# A nanobody against a DUF4160 protein

The target is a DUF4160 domain-containing protein from Gemmatimonadota.

Target sequence: MAVWKQIIAGCEVKIHNVDHRPPHCHAVVVGRDLRIDLRTLEVLNPPPKQLPPPLLRGLAECQAELLGAWDRVKVVPSGSSPGVW

Starting nanobody, numbered sequentially along its chain: QVQLVESGGGLVQPGGSLRLSCAASGSIAIISIMGWYRQAPGKQRELVAHINNYGSTYYADSVKGRFTISRDNAKNTVYLQMNSLKPEDTAVYYCNERLVVEDPDDPYSAERYYSWGQGTQVTVSS

Every structure and change in binding here is predicted, not measured.

## CDR3 and CDR1 against the target's loops

Problem: What do A110Q and E111R in CDR3 do to the starting design, our initial reference?

Solution: The candidate comes out ahead in the prediction and becomes the reference. A110 only grazes target Q50, whereas Q110 hydrogen-bonds to it and to the target's L51 backbone. Position 111 has no stable contact either way, so glutamine is the likelier contributor, though the edits are not separated.

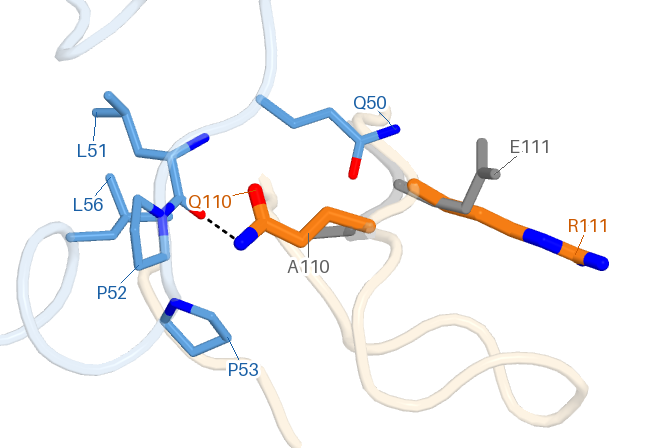
A110Q and E111R near target Q50 and L51, with old side chains gray, new ones orange and target residues blue. Each close-up shows one of several predicted models, with close polar atoms joined by dashes; the text follows the consensus of the predictions, so the two can differ.

Problem: What about I33V in CDR1 with Y114D in CDR3?

Solution: The pair ranks far worse. In the reference, I33 rests against target T40 and L41, and Y114 hydrogen-bonds to target E42. The candidate cannot be placed reliably, so lost packing and repulsion between acids are only possibilities.

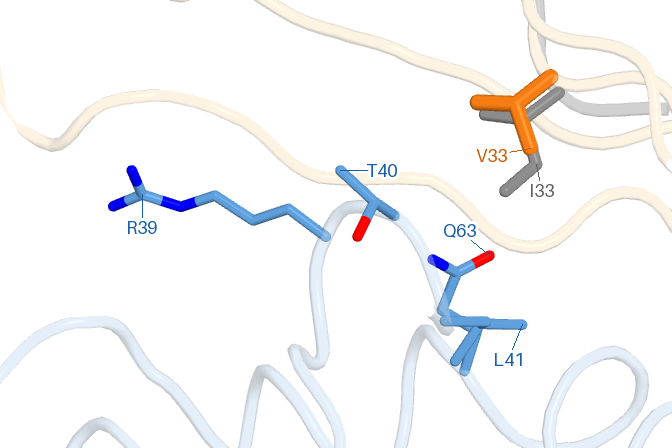
I33V near target T40 and L41.

## CDR2 along the helical face

Problem: Suppose Y114D is paired with Y54N in CDR2 instead?

Solution: This falls far behind in the prediction. Y54 lies against target A60 and E61, and the smaller asparagine might cover them less well, but no dependable pose emerges and Y114D could be responsible.

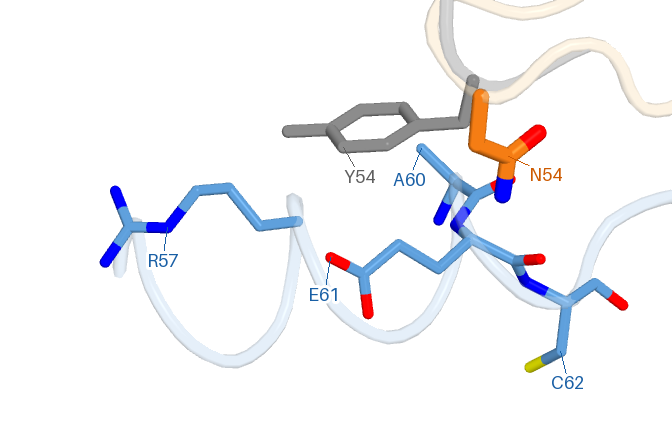
Y54N, overlaid on the reference pose, near target A60 and E61.

Problem: How does Y54D fare alone?

Solution: It is computed to be strongly unfavorable. The pose is uncertain, but replacing a ring with a short acid beside target E61 plausibly costs packing and adds repulsion.

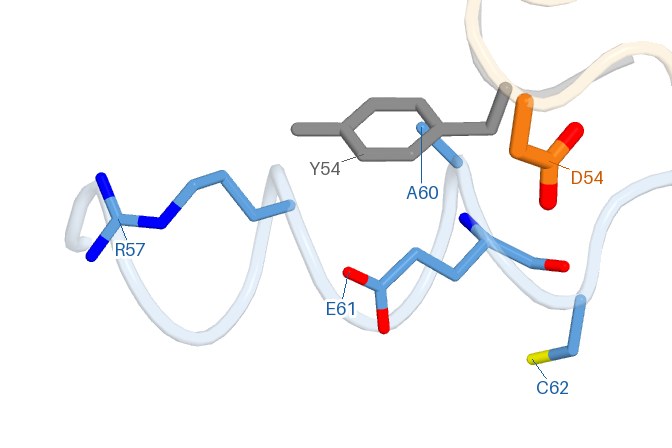
Y54D, overlaid on the reference pose, near target A60 and E61.

Problem: What does H50M do in CDR2?

Solution: It is expected to help, and is kept. Histidine touches target R39, while methionine reaches target Q63 and L67, where a flexible, nonpolar chain probably fits better. Binder Y58 also gains a hydrogen bond to target D71.

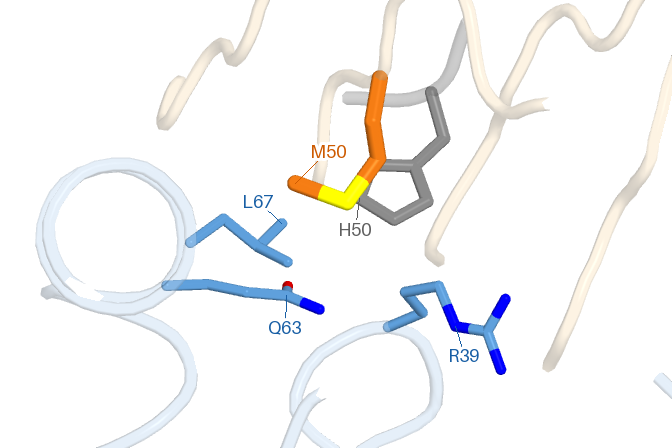
H50M among target R39, Q63 and L67.

## Around the target's Q50 to E61 stretch

Problem: Where do V100I and Y114H, both in CDR3, leave the design?

Solution: The candidate ranks better, and both edits carry forward. V100 merely brushes target L56, while the larger isoleucine packs against it, possibly filling a hydrophobic gap. Y114 has no persistent contact in this reference, nor does its replacement.

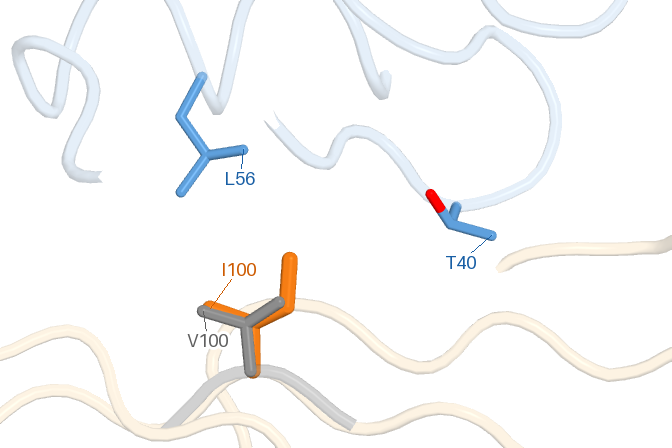
V100I near target T40 and L56.

Problem: What follows from Y54R with the CDR3 edit R98H?

Solution: Together they are predicted to be helpful, giving a new reference. R54 retains contact with target A60 and E61 and adds a salt bridge to the latter, despite lying against the target's positive R57. Position 98 touches target T40 either way. Charge pairing would fit the aspartate result, but neither edit is isolated.

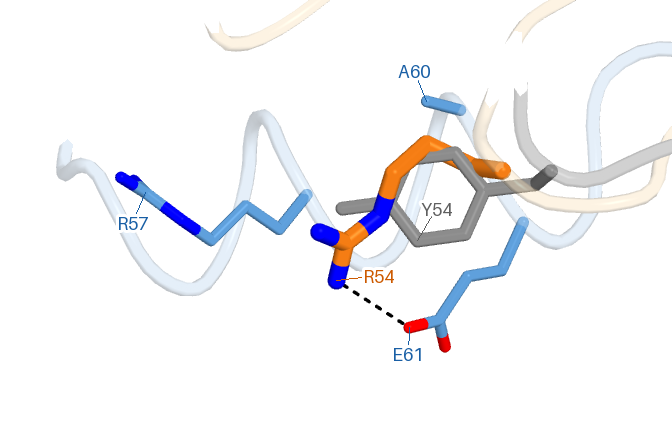
Y54R beside target R57, A60 and E61.

Problem: What if Q110A restores the original alanine?

Solution: That is expected to hurt. Glutamine packs against target Q50 and L56 and hydrogen-bonds to the L51 backbone. Alanine, apparently too short, holds none of these contacts, which supports a role for Q110 itself.

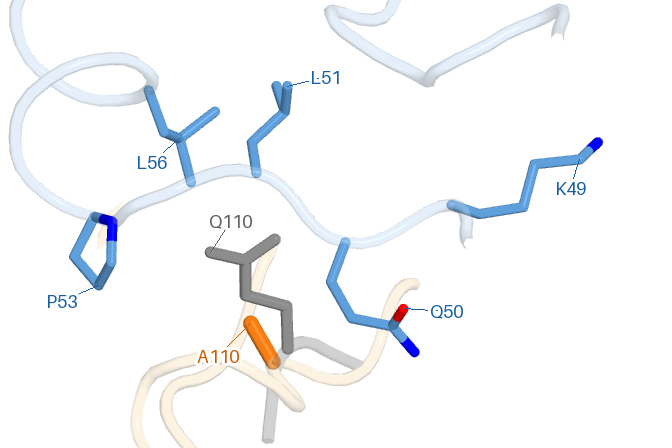
Q110A near target Q50, L51 and L56.

## Across the helical face and neighboring loops

Problem: How do Y58M in CDR2 and H98Q compare with the reference?

Solution: They rank far worse. Y58 spans target A64, L67 and G68 and hydrogen-bonds to D71; methionine keeps only L67. Position 98 still touches target T40, so suspicion falls mainly on the missing tyrosine.

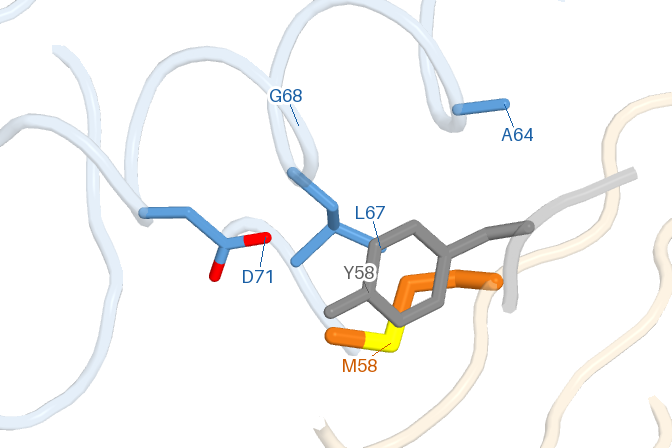
Y58M near target A64, L67, G68 and D71.

Problem: And M50H together with Q110A?

Solution: The prediction puts this candidate far behind. It removes the methionine touching target Q63 and the glutamine bonded to target L51. That agrees with the single edits, although no trustworthy pose shows the new contacts.

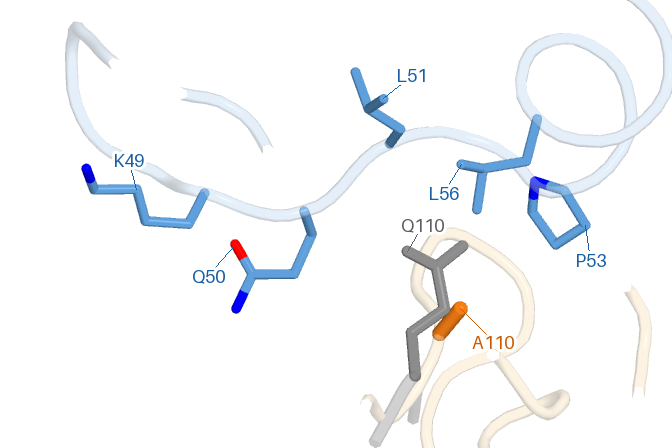
Q110A beside target Q50, L51 and L56.

Problem: What happens with N52D and Y58V in CDR2?

Solution: The pair is computed to be very unfavorable. N52 hydrogen-bonds to target Q63 and the A60 backbone; aspartate shifts to the target's Q63 and A64 backbone. Valine retains only target L67 from the tyrosine's contacts. Either edit could contribute.

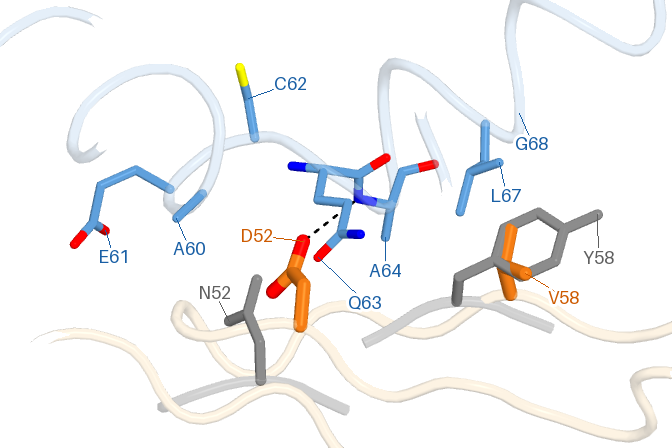
N52D and Y58V near target A60, Q63, A64 and L67.

Problem: What would you expect of H114K?

Solution: It is predicted to be harmless but no improvement, so H114 stays. Histidine skims target E42, and lysine forms a salt bridge with it. Perhaps the cost of taking both charges away from water offsets their attraction.

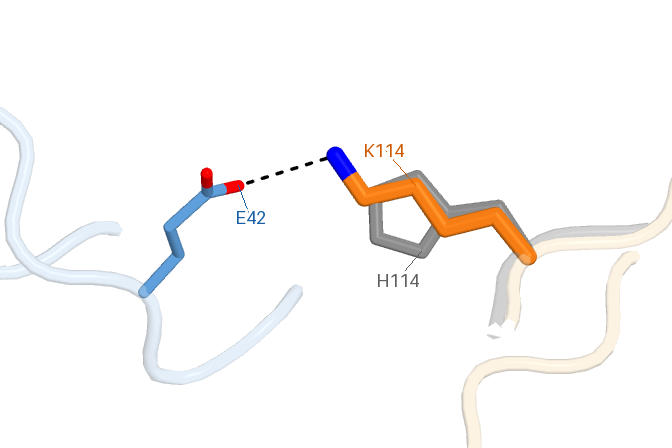
H114K beside target E42.

Problem: How about I31L in CDR1 with E102D in CDR3?

Solution: These are expected to hurt considerably. Leucine preserves the packing against target L56 and A60, but the shorter acid loses E102's salt bridge to target R57. Binder Y108 also loses contact with target P52 and P53, suggesting a wider CDR3 disturbance.

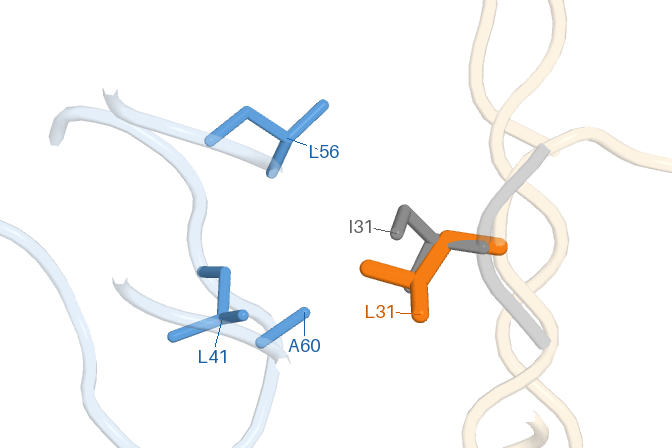
I31L near target L41, L56 and A60.

Problem: What comes of Y58L with R112H in CDR3?

Solution: The candidate lands far behind in the prediction. Leucine holds only target L67. Histidine still touches target E42 but lacks arginine's hydrogen bonds to the target's T40 and L41 backbone, probably for want of reach.

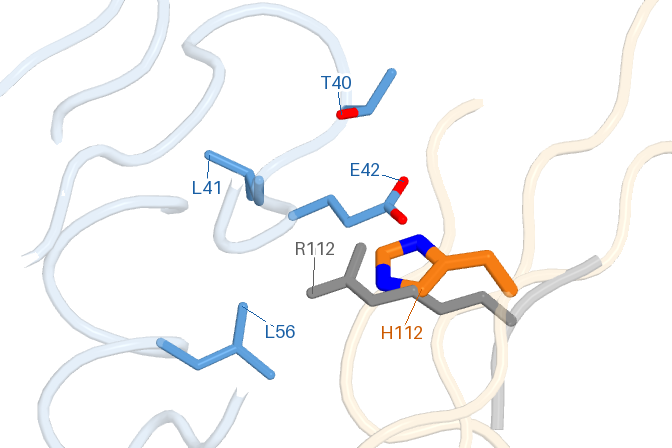
R112H near target T40, L41 and E42.

Problem: What does Y58L do by itself?

Solution: It ranks far worse. Leucine touches target A64 and L67 but loses G68 and the hydrogen bond to D71. Hydrophobicity alone seems no substitute for tyrosine's flat ring and hydroxyl.

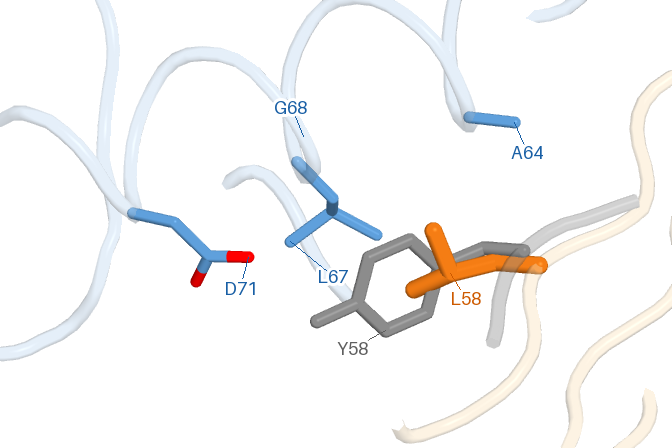
Y58L near target A64, L67, G68 and D71.

Problem: And if E102A accompanies Y58L?

Solution: The combination is predicted to be very harmful. Leucine contacts only target L67, and alanine cannot form the salt bridge to target R57. Since Y58L alone costs so much, E102A's share is unclear.

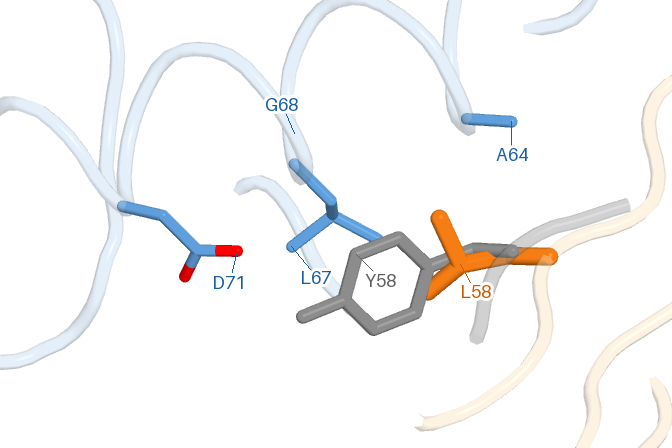
Y58L beside target L67 and D71.

## Around the target's E61 and Q63

Problem: Where does S56D in CDR2 rank?

Solution: It ranks worse. Serine hydrogen-bonds to the target's Q63 and A64 backbone, whereas aspartate scarcely meets target E61 and A64. It lacks serine's hydroxyl donor and may be repelled by the nearby glutamate.

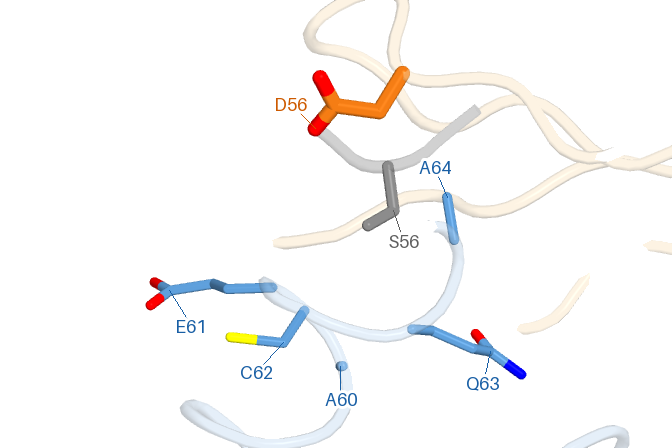
S56D near target E61, Q63 and A64.

Problem: What is the effect of I33L?

Solution: It is computed to be highly unfavorable. Leucine keeps target T40 and L41, but both it and binder M50 lose target Q63. Side-chain branching may matter, though these modest contact changes hardly explain so large an effect.

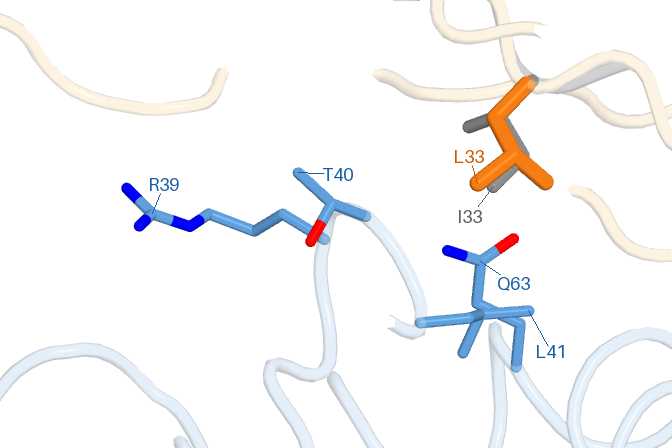
I33L among target T40, L41 and Q63.

Problem: How do R54H and Q110I fare together?

Solution: They come out far behind in the prediction. Histidine touches target A60 and E61 without arginine's salt bridge. Isoleucine retains target Q50 but loses L56 and the hydrogen bond to the L51 backbone. Both polar losses plausibly contribute.

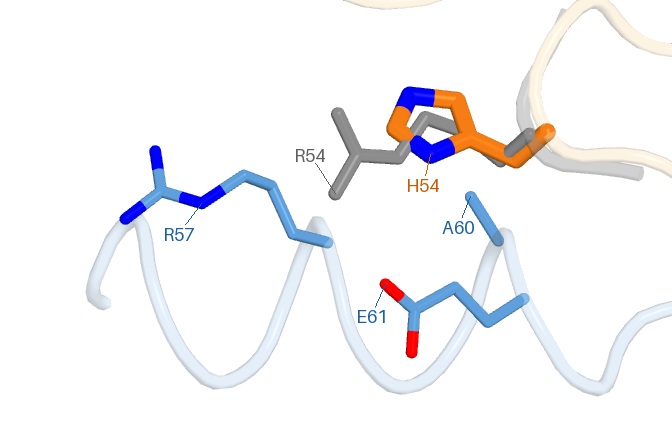
R54H near target R57, A60 and E61.

## The whole interface

The best design carries H50M, Y54R, R98H, V100I, A110Q, E111R and Y114H. It ranks far better than the start, and its interface is predicted with confidence.

Final sequence: QVQLVESGGGLVQPGGSLRLSCAASGSIAIISIMGWYRQAPGKQRELVAMINNRGSTYYADSVKGRFTISRDNAKNTVYLQMNSLKPEDTAVYYCNEHLIVEDPDDPYSQRRYHSWGQGTQVTVSS

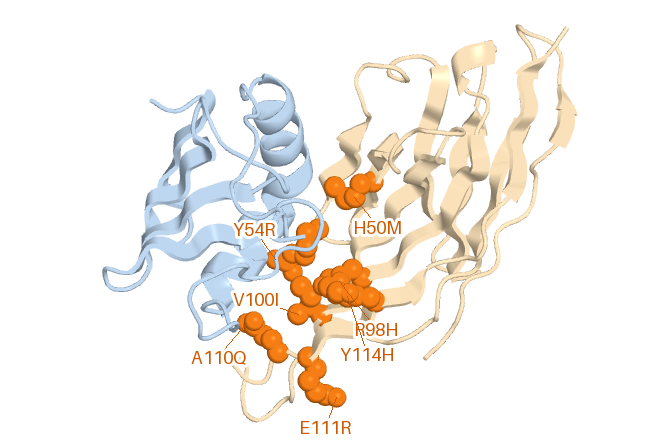
The final complex, with the target pale blue, the binder pale orange and side chains that differ from the start as orange spheres.

On the target's helical face, the predictions favor tyrosine at binder position 58, covering target A64 to G68 and bonding to D71. They also favor methionine at 50 and isoleucine at 33, both against target Q63, and a small hydrogen-bond donor, serine, at 56. At the target's L51 backbone, they favor glutamine at binder position 110.

Paired edits give more tentative support to binder R54 facing target E61, binder I100 against target L56, and binder R112 reaching the target's T40 and L41 backbone.

The predictions discourage aspartate at binder positions 54 and 56, aliphatic replacements at 58, leucine at 33 and alanine at 110. An added salt bridge, as with lysine at 114, need not improve predicted binding.